# Designing a minibinder for a cryptophyte EF-hand protein

A surface that mixes hydrocarbon with charge poses a chemical dilemma: covering nonpolar groups is favorable, but stripping water from charged ones is costly unless they find new partners. The site studied here, on an EF-hand domain-containing protein from Cryptophyceae, is such a surface, built from helices and loops in which leucines, methionines and aromatic rings lie among glutamates. All complexes are models, and the binding outcomes are computed from them, not measured.

Target sequence: MAFAGEDEHAELRKKIKESFQVFDREGRGACDVREVGTIIRSLNIFPTEKQLQRWIHEIEEEEPTGFIVFDKFEALAVRLLTEEAMSHKRNTEDEILMAFQALDVDKKGYLEADELERLITSYGEKFSEEEVKEMIIAAVDPETNKVYYEDYAEMLASE

Starting design, a 64-residue helical minibinder: SHEERAERMRRLKEEIIERLTAKYGEDHPFVQNIKRILEKFKDPDDPILMFKLDMLYLAAIVLA

Each round mutates the template, the best design so far. Residues numbered above 64 belong to the target; the others are the binder's unless stated.

## The faces of helices 2 and 3

Round 1 makes F30L/N33H/L63F. In helix 2, F30 rests against T92, E95 and I96, and N33 hydrogen-bonds to T92; in helix 3, L63 touches A99. After these mutations, the binder shows a predicted loss in affinity. No reliable pose emerges, so the cause cannot be located.

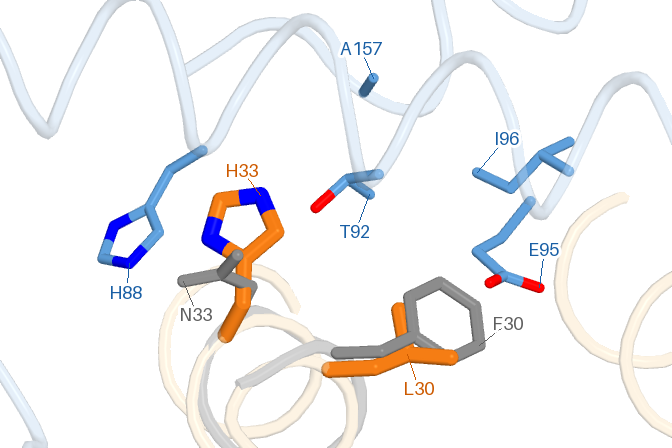
F30L/N33H overlaid on the earlier pose near T92, E95 and I96, with old side chains gray, new ones orange and target residues blue. Dashes in these pictures mark polar contacts in a single prediction; the text counts only contacts that most of the models share.

Round 2 tests D54M, replacing a helix 3 aspartate that lies against M135. In its presence, modeled binding appears greatly enhanced, and the variant becomes the template. The pose shifts, M54 reaches I120 and F127 as well as M135, and R5 in helix 1 pairs with E134. A flexible, nonpolar side chain probably suits this greasy patch far better than a carboxylate that must shed water.

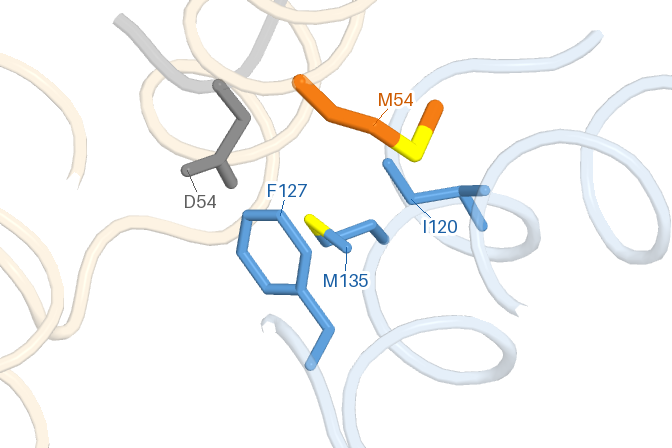
D54M beside target I120, F127 and M135.

Round 3 introduces I34W/I48V/M55Q. I34 in helix 2 grazes I96, while in helix 3, I48 contacts A138 and M55 meets F100 and L116. In this variant, the predicted interaction is severely weakened. No dependable pose is found; a polar amide against F100 and L116 is one possible cause, the bulky tryptophan another.

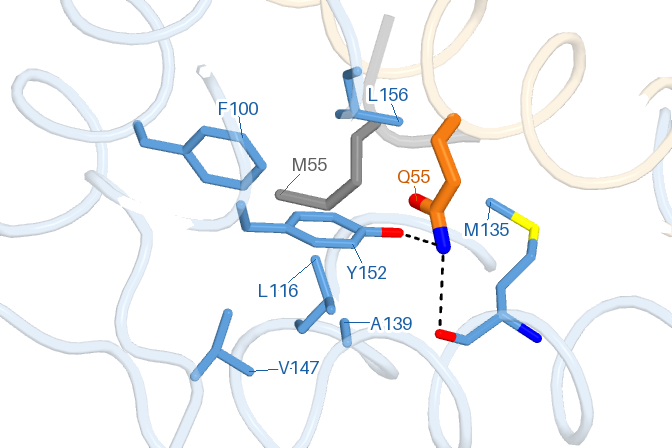
M55Q near target F100, L116 and Y152.

Round 4 combines R8K/F30N/M54R. R8 in helix 1 engages E131, F127 and the K126 backbone, while F30 covers T92, E95 and I96, and M54 occupies its nonpolar patch. The combination hurts computed binding badly. The pose is uncertain, but putting polar groups at two hydrophobic contacts is a plausible explanation.

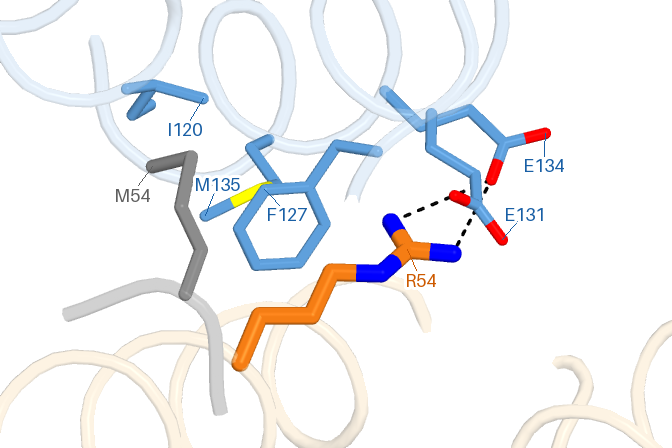
M54R near target I120, F127 and M135.

Round 5 makes Y24E/M50F/M54P. Y24 in helix 1 hydrogen-bonds to E95, and M50 in helix 3 shares F127 and M135 with M54. When these are introduced, the modeled complex is much weaker. E24 has no lasting contact, F50 only skims the surface, and P54 retains just M135. Lost coverage, a helix disturbed by proline and repulsion from E95 could all contribute.

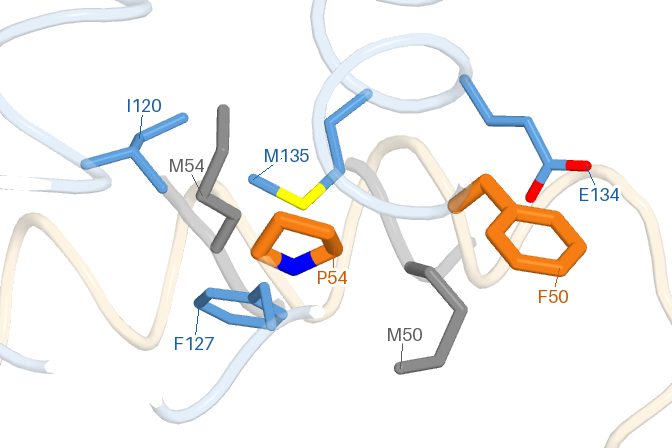
M54P/M50F beside target I120, F127 and M135.

## The margins of helix 3

Round 6 tests E15K/P47E/V62M. E15 in helix 1 forms a salt bridge with K126, loop residue P47 touches A138, and V62 in helix 3 meets A99 and L103. After these mutations, predicted affinity falls steeply. M62 adds A102, but K15 loses the bridge and E47 sits near the like-charged E134, suggesting an electrostatic penalty.

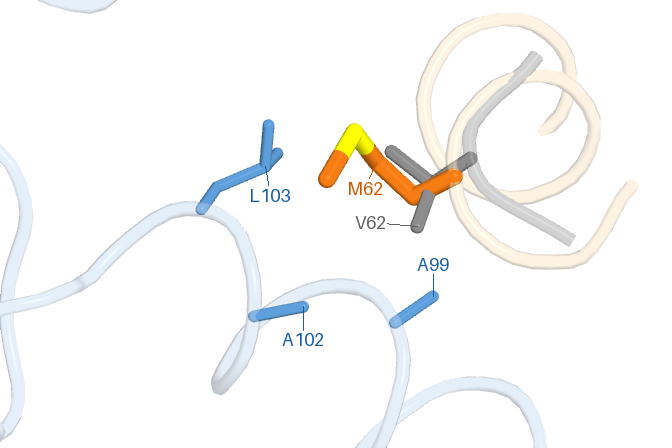
V62M beside target A99, A102 and L103.

Round 7 makes F51P, early in helix 3, removing a ring that contacts L116, M135, A139, V140 and Y152. With proline there, computed binding appears unaffected, and the template stays. P51 lies against E134, M135 and A138, while R8 and R11 gain salt bridges to E125. These may offset the lost aromatic packing, and proline is often tolerated near the start of a helix.

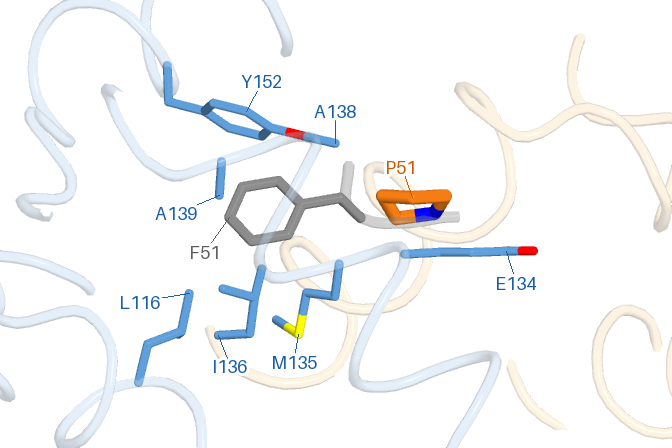
F51P near target E134, M135, A138 and Y152.

Round 8 pairs the same mutation with a change at the asparagine bonded to T92, giving N33D/F51P. In this variant, the predicted interaction is strengthened, and both mutations enter the template. D33 keeps the hydrogen bond and also presses against T92. Since F51P alone is neutral, aspartate probably supplies the gain, at least alongside P51, perhaps as a stronger hydrogen-bond acceptor.

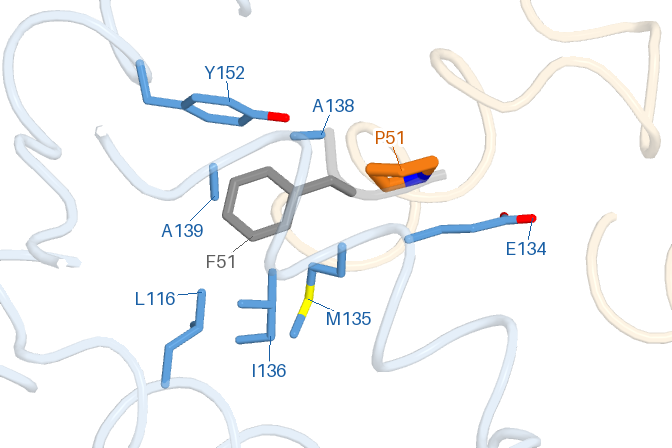
F51P, in the double mutant, near target E134, M135 and A138.

## Contacts toward E95 and the target's C-terminus

Round 9 introduces Y24N/I37D. Y24 both touches and hydrogen-bonds to E95, and I37 in helix 2 leans on E159. The pair sharply hurts modeled binding. N24 makes no persistent contact, D37 merely brushes N91 and T92, and F30 loses I96. Asparagine may be too short, and aspartate a poor neighbor for E159.

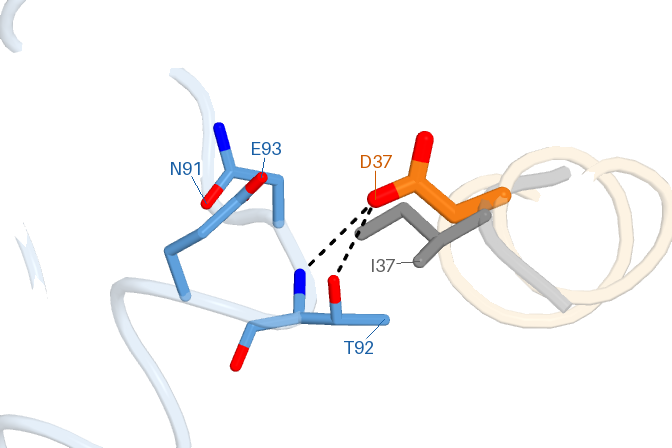
I37D near target N91, T92 and E93, with the old binder overlaid on the new pose.

Round 10 makes K52Y/Y57F/L63M, all in helix 3. K52 lies along M155 and L156 and pairs with E159; Y57 contacts E125 and F127 and hydrogen-bonds to the E125 backbone; L63 touches A99. With these mutations, the predicted complex is far weaker. Y52 meets Y152 and M155, F57 hardly reaches the target, and M63 moves to E95 and I96. Losing the lysine's charge and the tyrosine's hydroxyl may explain this, though neither is isolated.

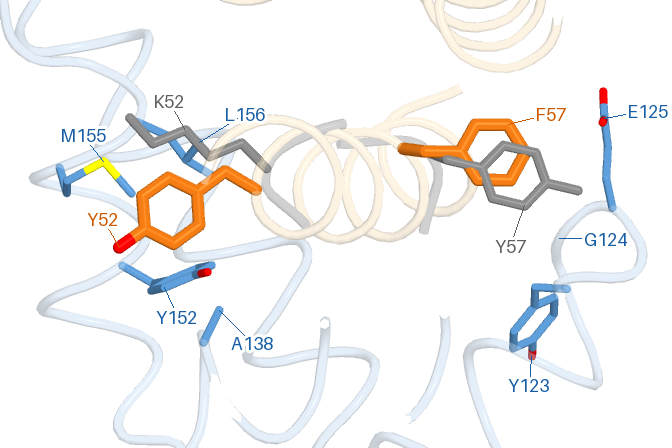
K52Y/Y57F near target E125, Y152 and M155.

Round 11 tests E18R/K23A/V62A. E18 and K23 in helix 1 have no regular target partners, and V62 contacts A99 and L103. After these mutations, the binder shows a predicted gain in affinity, and all are carried forward. R18 remains unengaged, A23 grazes target T48 and E49, and A62 keeps valine's partners. H28 and P29 now reach target F46, with H28 bonding to its backbone. Smaller side chains may allow closer seating, but no single mutation can be credited.

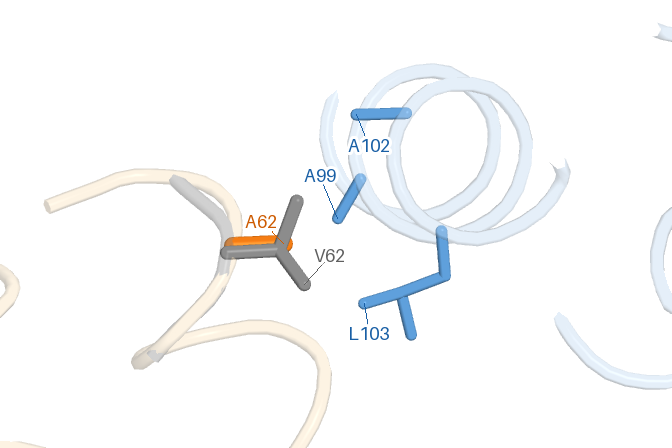
V62A beside target A99, A102 and L103, with the old binder overlaid on the new pose.

Round 12 makes F30K alone, replacing the ring over T92, E95 and I96. In its presence, modeled binding appears greatly diminished. K30 touches H88 and forms a salt bridge with E95 but leaves T92 and I96. An ion pair seemingly cannot repay the lost aromatic packing.

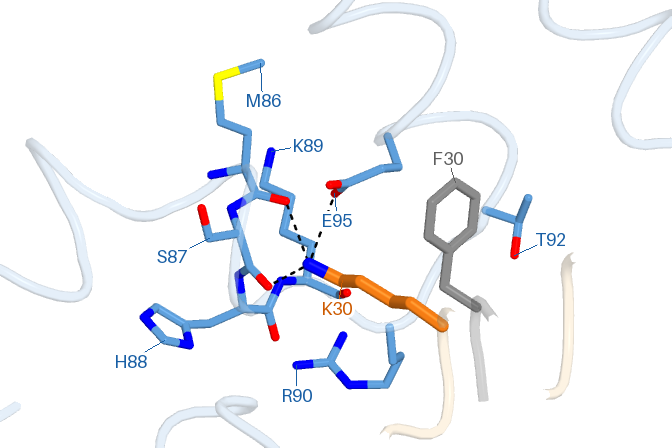
F30K near target H88, T92 and E95.

## Helix 3 and its flanking contacts

Round 13 introduces L58K, where the helix 3 leucine nestles against L119, I120 and Y123. In this variant, the predicted interaction is much weakened. K58 hydrogen-bonds to the backbones of I120 and Y123 but keeps only I120 as a packing partner. The bonds probably do not compensate for placing charge in a hydrophobic pocket.

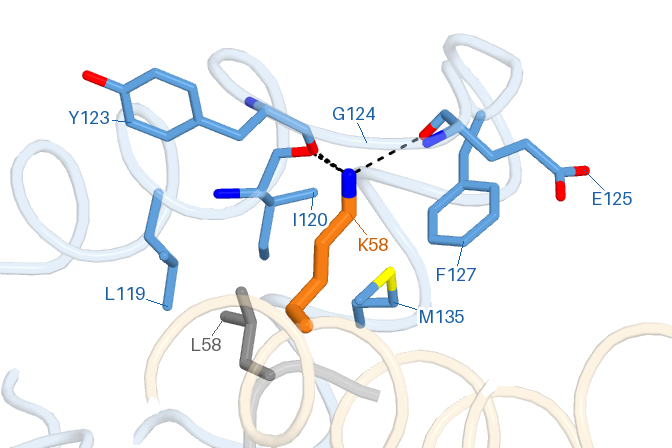
L58K among target L119, I120 and Y123.

Round 14 combines Y24K/M55T. Y24 contacts target T48 and E95, and M55 meets F100, L116 and Y152. Together they hurt computed binding severely. K24 pairs with E95, T55 trades L116 for L156, and the contacts with target F46 disappear. Either the missing ring or the shorter, more polar threonine could be responsible.

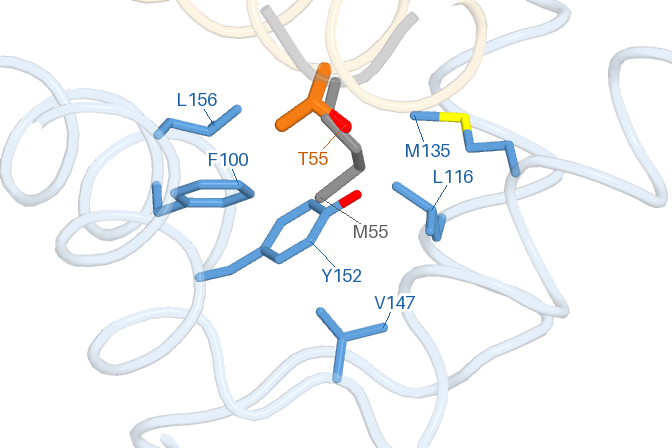
M55T near target F100, L116, Y152 and L156.

Round 15 tests R8K alone. The arginine bridges E125 and E131, touches F127 and bonds to the K126 backbone. When lysine is introduced, the modeled complex is about as tight, and the template keeps R8. K8 preserves these interactions, suggesting that either long cation serves and that the loss in round 4 came mainly from F30N, M54R or both.

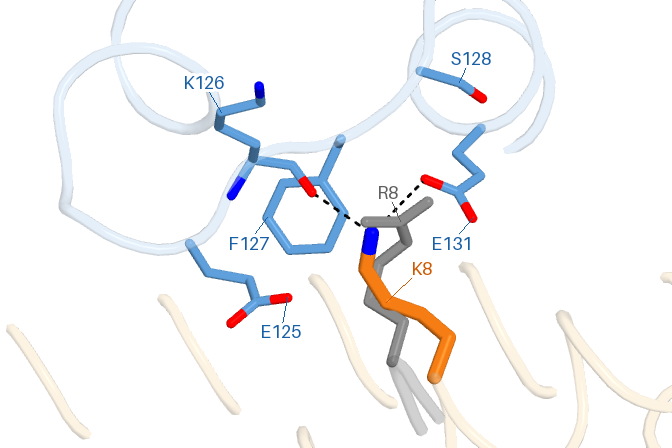
R8K near target E125, K126, F127 and E131.

Round 16 makes D33P/L63M, changing the hydrogen-bond partner of T92 and the leucine on A99. After these mutations, the binder shows a large predicted loss in affinity. P33 touches H88 instead, M63 spreads onto E95 and I96, and H28 leaves target F46. Proline cannot make the side-chain bond and may distort helix 2, although M63 could also contribute.

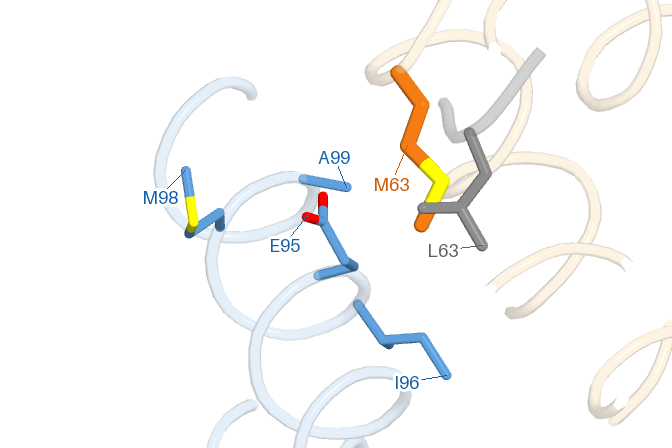
L63M beside target E95, I96 and A99.

Round 17 introduces I37T/K40L/L58R. I37 and K40 in helix 2 contact E159, K40 also bonding to its backbone, and L58 fills its pocket. In their presence, computed binding appears drastically diminished. No trustworthy pose results, but the outcome is consistent with the pocket rejecting charge, as with L58K.

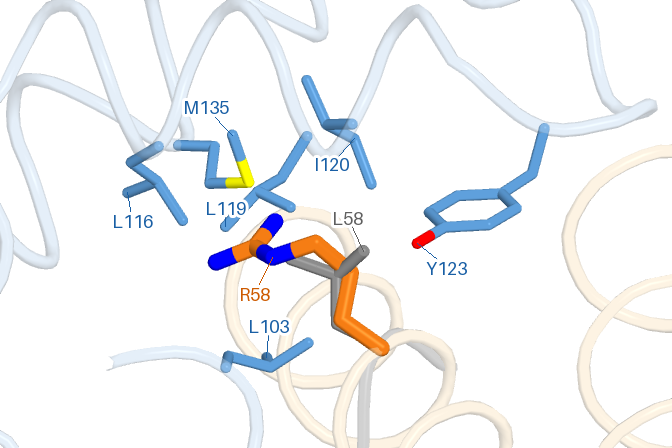
L58R overlaid on the earlier pose near target L119, I120 and Y123.

Round 18 makes P51R, where proline rests on E134, M135 and A138. In this variant, the predicted interaction is weakened. R51 touches A138 and Y152 and bonds to the backbones of A138 and V140, but R5 loses its bridges to E131 and E134. Since phenylalanine and proline perform alike, charge may matter more than size here.

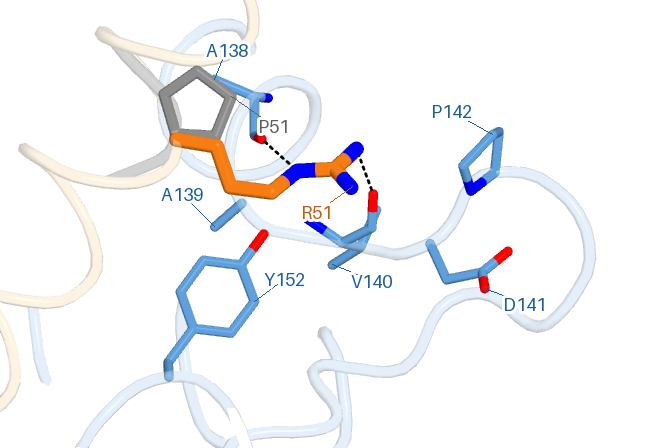
P51R near target A138, V140 and Y152, with the old binder overlaid on the new pose.

## The assembled interface

The best design is the round 11 template, carrying E18R/K23A/N33D/F51P/D54M/V62A. Its interface is modeled with confidence, and it is predicted to bind far better than the starting design.

Final sequence: SHEERAERMRRLKEEIIRRLTAAYGEDHPFVQDIKRILEKFKDPDDPILMPKLMMLYLAAIALA

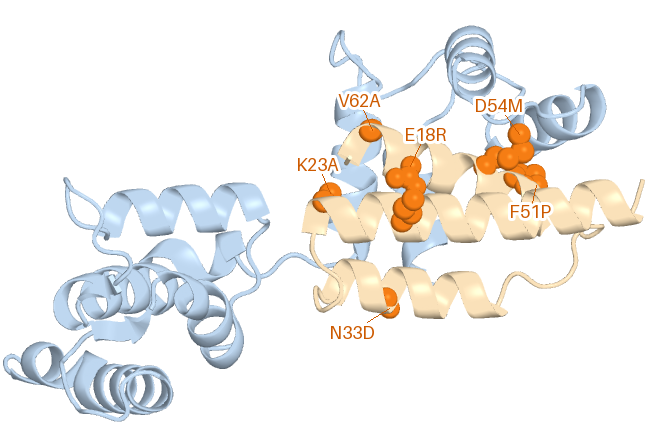
The final complex, with the target pale blue, the binder pale orange and side chains that differ from the start as orange spheres.

The predictions favor a nonpolar face on helix 3: methionine at 54 against I120, F127 and M135, and leucine at 58 against L119, I120 and Y123. Position 51 accepts proline or phenylalanine. Methionine at 55 and alanine at 62 also fit, though their evidence comes only from combined mutations. Helix 2 does best with an aromatic ring at 30, over I96, and an aspartate at 33 to bond with T92.

Around this core, the models favor cations facing glutamates: arginine or lysine at 8, supported by R5 and R11, and, less certainly, K40 and K52 near E159. The hydrogen-bonding tyrosines at 24 and 57 appear worth keeping, although neither is tested alone. The predictions disfavor charge at 30, 51, 54 and 58, even where it brings a new salt bridge or hydrogen bond, and more tentatively proline at 33 or 54 and new carboxylates beside the target's glutamates.